Target, phenol hydroxylase subunit P4 from Actinomycetes (possibly one domain of it): MAVKALYDYDFPSADRAELFGDDQLVYVHWEGNPLFCSAACFRVPKALGFGEFVETVVGPWAASDPDFDPTAVRDWRVNGRPLDGSAEAPLTELGIGHKALLQFTA

Starting design, a 65-residue minibinder: GRVFRFRIPLKSGRFVNAVARETKKGKWVYAVDIHEGETETVKTFDTLDDVLDFIKENPDFFENQ

The site centred on a hydrophobic target loop carrying P34, L35 and F36. It was flanked by the target's strand A40 to F42 and by the stretch S64 to D67, which ran from a helix into an acidic loop. The binder met this surface with four strands, the fourth hydrogen-bonding backbone to backbone with target C41. All structures and binding effects described here were computed, and none was measured.

## Round 1: E38Q/T44R

E38Q/T44R was predicted to be strongly deleterious relative to the starting design. Binder E38, in a loop, had rested against target F20 and L25, while binder T44, in strand 4, had hydrogen-bonded to the backbone of target S64. The variant could not be placed reliably, and the effects of the two mutations could not be separated.

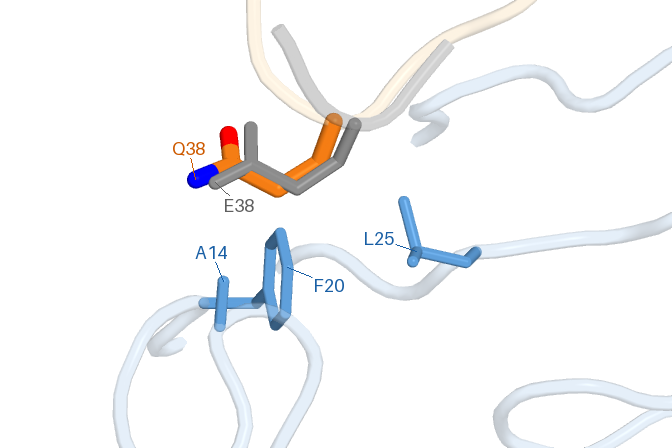
E38Q, with the old side chain in gray, the new one in orange and target A14, F20 and L25 in blue. In every panel, a dashed line is a polar contact in that particular model; some don't hold up in repeat predictions, and the text doesn't count them.

## Round 2: T44H

T44H was inferior to the start by the score. No dependable binding mode emerged, but an imidazole ring may have fitted less easily than the small threonine beside target S64.

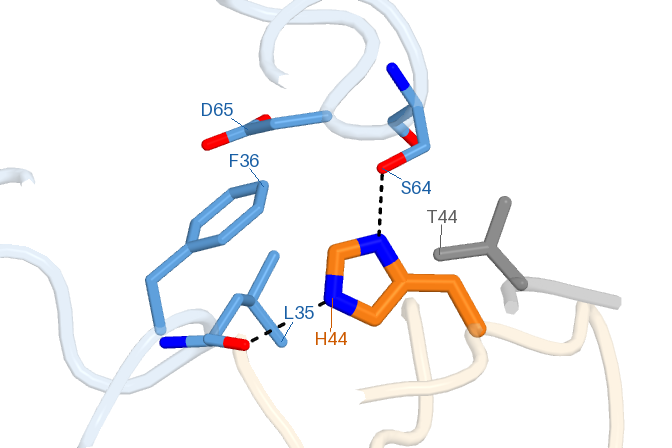
T44H with target L35, F36, S64 and D65.

## Round 3: V19F

For V19F, the prediction was strongly deleterious. The valine, in binder strand 2, had only grazed target P34 and L35. With phenylalanine the binder's position became uncertain, suggesting that a light contact did not mean there was room for a ring.

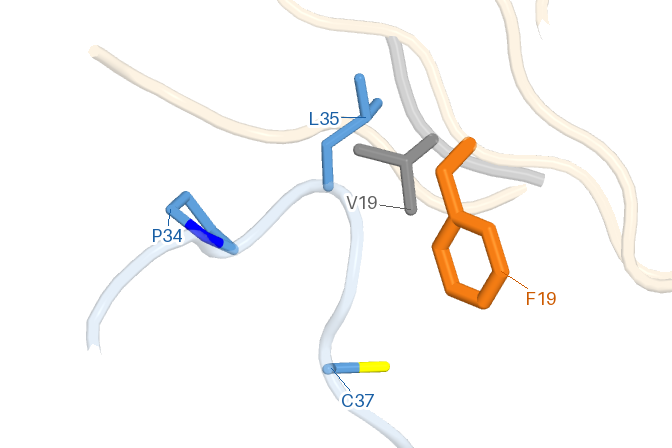
V19F with target P34, L35 and C37.

## Round 4: V19F/T44L

By the score, V19F/T44L was far inferior to the start. Leucine removed the binder's hydroxyl next to target S64, and the complex was poorly defined. Since V19F alone had already cost a great deal, this said little about leucine.

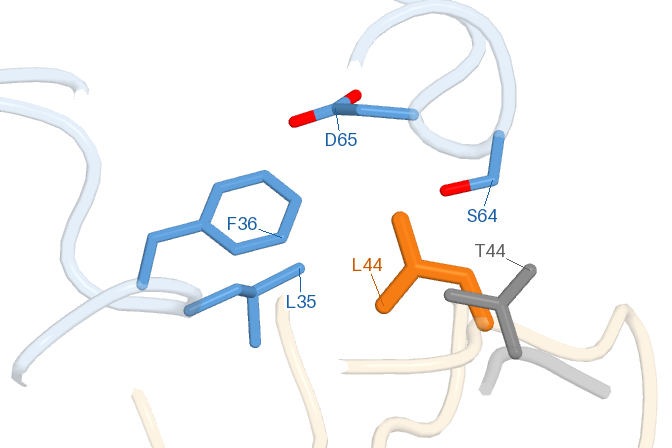
T44L with target L35, F36, S64 and D65.

## Round 5: R5H/K24G

R5H/K24G was predicted to be highly deleterious. Binder R5, in strand 1, had brushed target P34, and binder K24, in a loop, had lain against target D67 and bonded to it through its own backbone. The variant found no convincing orientation, possibly because it shed positive charge and loosened a loop beside an acidic patch.

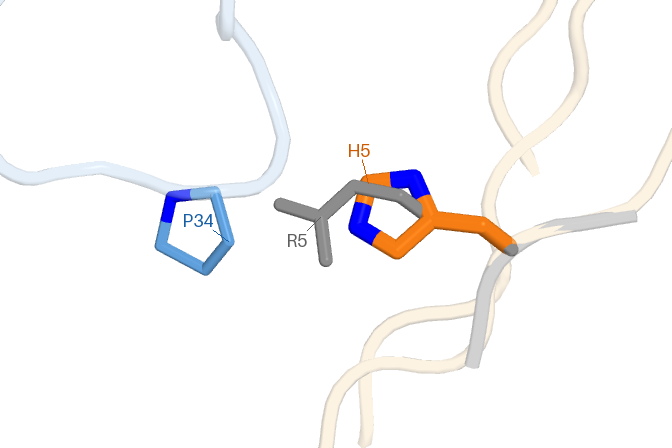
R5H with target P34, the variant overlaid on the earlier design's pose.

## Round 6: T41M

The score rated T41M inferior to the start. This threonine in binder strand 4 had contacted target F42. Methionine often suits an aromatic neighbour, but the model was too uncertain to explain the loss.

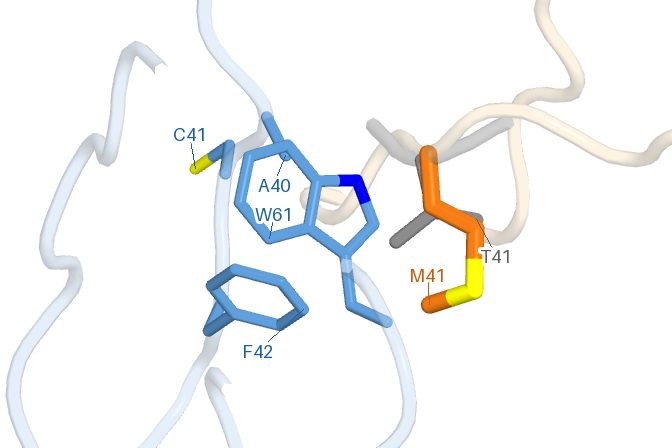
T41M with target A40, C41, F42 and W61.

## Round 7: R21K/T44R

R21K/T44R was predicted to be deleterious. Binder R21, in strand 2, had leaned on target P34 and formed salt bridges with target D65 and D67. Lysine kept that charge, while T44R again put a long side chain near target S64. Without a trustworthy placement or separate tests, neither mutation could be blamed.

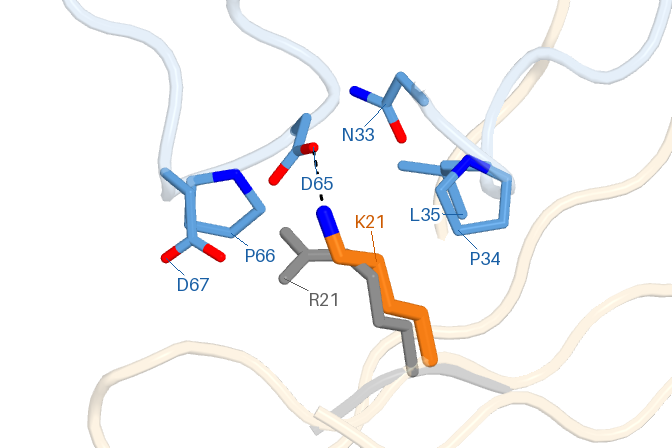
R21K with target N33, P34, L35, D65, P66 and D67.

## Round 8: V29Y

V29Y came out far inferior by the score. The valine, in binder strand 3, had made hydrophobic contact with target L35 and P66. Tyrosine was plausibly too bulky there, although no reliable complex was available to show it.

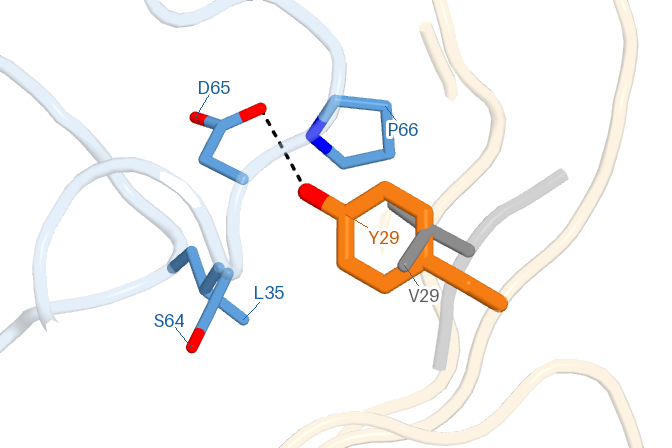
V29Y with target L35, S64, D65 and P66.

## Round 9: V3Y/E38Q

V3Y/E38Q was predicted to be beneficial, and the variant became the best design so far. Binder position 3, in strand 1, still met target P34, and binder position 38 still met target F20 and L25, so the contacts did not explain the gain. An aromatic ring can stack well on proline, and a neutral amide may suit hydrophobic neighbours better than a carboxylate; either could have helped. The result also cast suspicion on T44R in round 1.

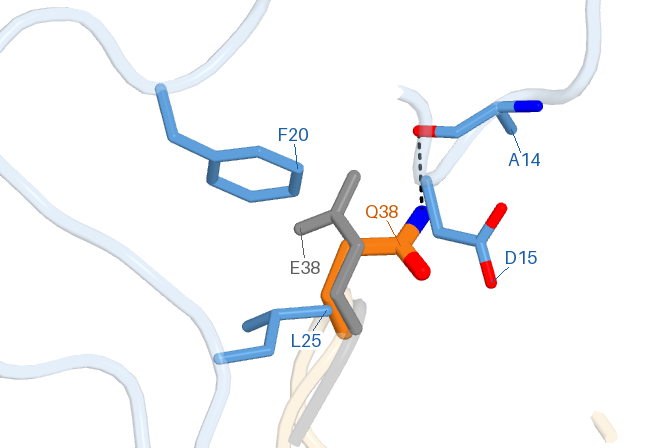
E38Q with target A14, D15, F20 and L25.

## Round 10: T23V/K24R

Against the new best design, T23V/K24R was far inferior by the score. Binder T23, in strand 2, had sat on target P66, beside the contact between binder K24 and target D67. Valine preserved shape and arginine preserved charge, yet the binder lost its well-defined placement for reasons the contacts did not reveal.

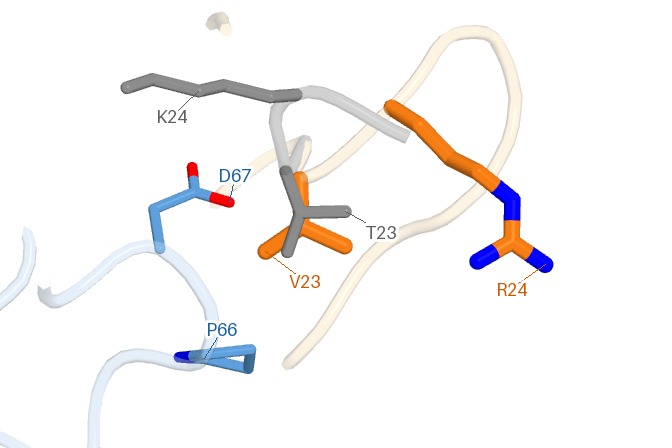
T23V/K24R with target P66 and D67, the variant overlaid on the earlier design's pose.

## Round 11: R21K/E40Y

R21K/E40Y was superior by the score, and both mutations were carried forward. Binder K21 kept the contact with target L35 and the salt bridge to D65, gave up target P34 and D67, and hydrogen-bonded to target N33. In strand 4, binder Y40 retained the backbone pairing with target C41 and added packing against A40 and C41. Elsewhere, binder Q38 lost its packing with target L25, and binder T41 with target F42. Tyrosine's broader cover of the target strand may have outweighed these losses, but its effect was not isolated.

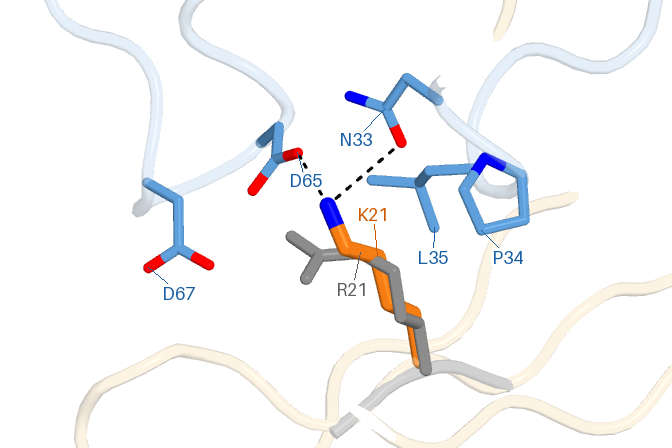
R21K with target N33, P34, L35, D65 and D67.

## Round 12: Y40H/V42L

Y40H/V42L was predicted to be neutral and was not kept. Binder H40 held tyrosine's contacts with target A40 and C41 and added a hydrogen bond to the backbone of target A39. Binder L42 lay against target F36, as valine had. These strand 4 positions appeared to tolerate related side chains, at least together.

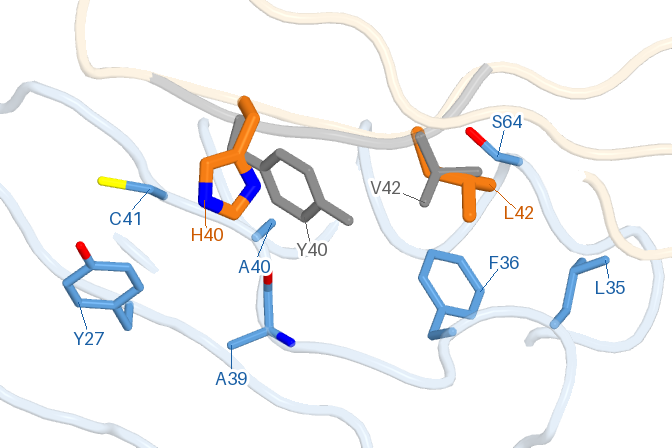
Y40H/V42L with nearby target residues including F36, A39, A40 and C41.

## Round 13: K21R/T44H

A strongly deleterious effect was predicted for K21R/T44H. Binder R21 regained target P34 and D67 but lost the bond to N33. Binder H44 kept the bond to the target S64 backbone, added another to S64 and reached target F36 and D65. Binder V19 also gained packing on target P34, and binder T41 a hydrogen bond to target W61. These richer contacts did not explain the decline, though it agreed with the cost of T44H alone.

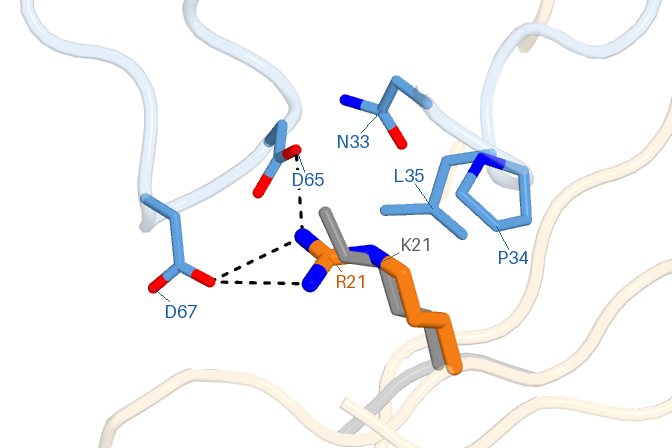
K21R with target N33, P34, L35, D65 and D67.

## Round 14: Y30L/T39S

By the score, Y30L/T39S was inferior to the best design so far. Binder T39, in strand 4, had packed against target F42 and R43, whereas serine only skimmed target L35 and F36. The binder shifted, its Q38 leaving target A14 and F20 and its Y40 losing the backbone pairing with target C41. Binder position 30, in strand 3, had no consistent target contact in either form, but could have acted through the fold.

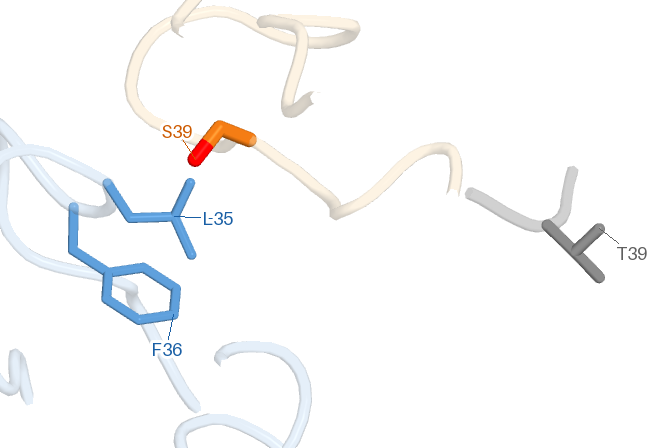
T39S with target L35 and F36, the old binder overlaid on the new pose.

## Round 15: K21S/A31E

K21S/A31E was predicted to be severely deleterious. Serine removed the binder charge that had paired with target D65. Glutamate replaced a small alanine in binder strand 3 that had originally touched hydrophobic target L35. Either mismatch could explain why no credible binding mode remained.

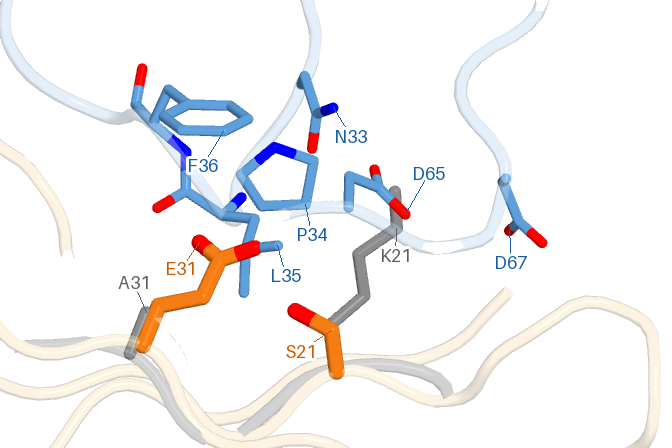
K21S/A31E with target N33 to F36, D65 and D67, the variant overlaid on the earlier design's pose.

## Round 16: T23Y/T41M

The score placed T23Y/T41M as inferior to the best design so far. Binder Y23 stayed on target P66, and binder M41 packed against target F42, which threonine had only grazed. Binder K21 traded its bond to target N33 for a salt bridge to D67, while binder K24 lost both its packing and its backbone bond there. That loss may have mattered, though T41M had also been unfavorable alone.

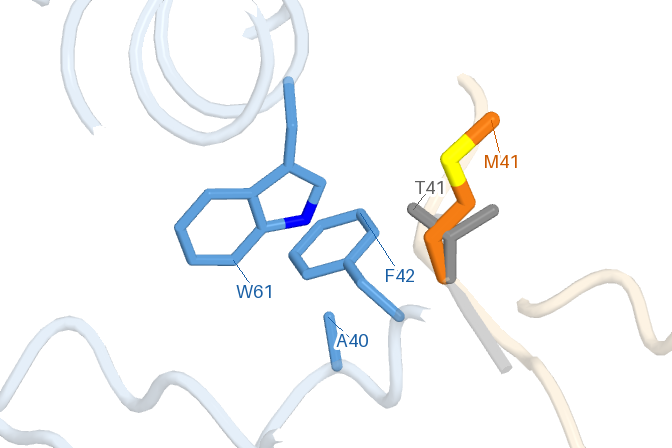
T41M with target A40, F42 and W61.

## Round 17: D33H

D33H was predicted to be beneficial and was kept. The aspartate, in binder strand 3, had scarcely reached target S38, whereas histidine hydrogen-bonded to the backbone of target L35. Binder R5 gained a bond to the target P34 backbone, binder V19 packed against that proline, and binder K21 exchanged target N33 for a salt bridge to D67. Contacts from binder T23 to target P66 and binder V29 to target L35 were lost. The gain plausibly came from better engagement of the target loop's backbone.

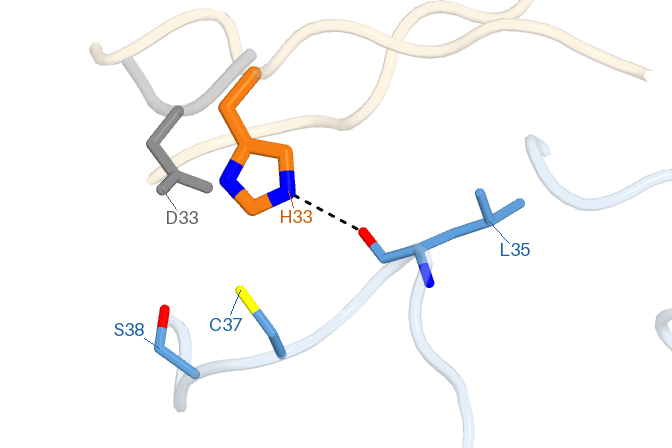
D33H with target L35, C37 and S38.

## The final design

The best design overall carried V3Y/R21K/D33H/E38Q/E40Y. It was far superior to the start by the score, and its interface was modelled with confidence.

Final sequence: GRYFRFRIPLKSGRFVNAVAKETKKGKWVYAVHIHEGQTYTVKTFDTLDDVLDFIKENPDFFENQ

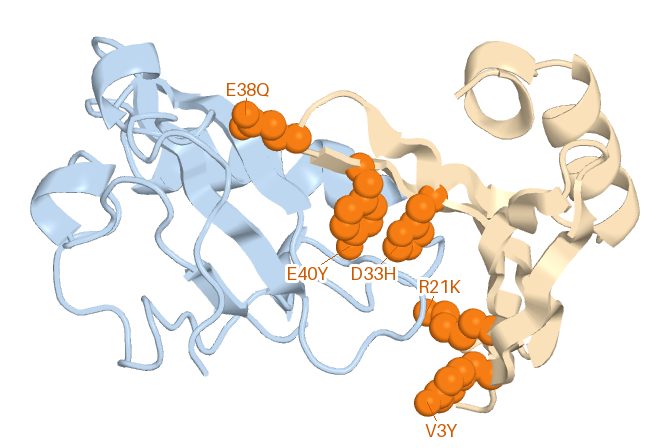
The final complex, with the target in pale blue, the binder in pale orange and side chains that differ from the start as orange spheres.

## What this target wanted

At the target's P34 to F36 loop, the predictions favored hydrophobic packing combined with hydrogen bonds to the backbone. In the final model, binder Y3, V19 and V42 supplied packing, and binder R5 and H33 supplied the bonds. D33H was the only gain traced to a single mutation.

At the target's S64 to D67 stretch, they favored a positive binder residue at position 21 for D65 and D67, binder K24 against D67, compact binder V29 on P66, and small, polar binder T44 beside S64. Along the target's A40 and C41, they favored binder Q38, T39 and a ring at position 40, where histidine did about as well as tyrosine when paired with V42L.

The predictions disfavored aromatic bulk at binder positions 19 and 29, methionine at 41, and every variant with a larger residue at 44. Variants that replaced binder T23 or K24, or carried Y30L/T39S or K21S/A31E, also lost ground, though those mutations were only tested in pairs.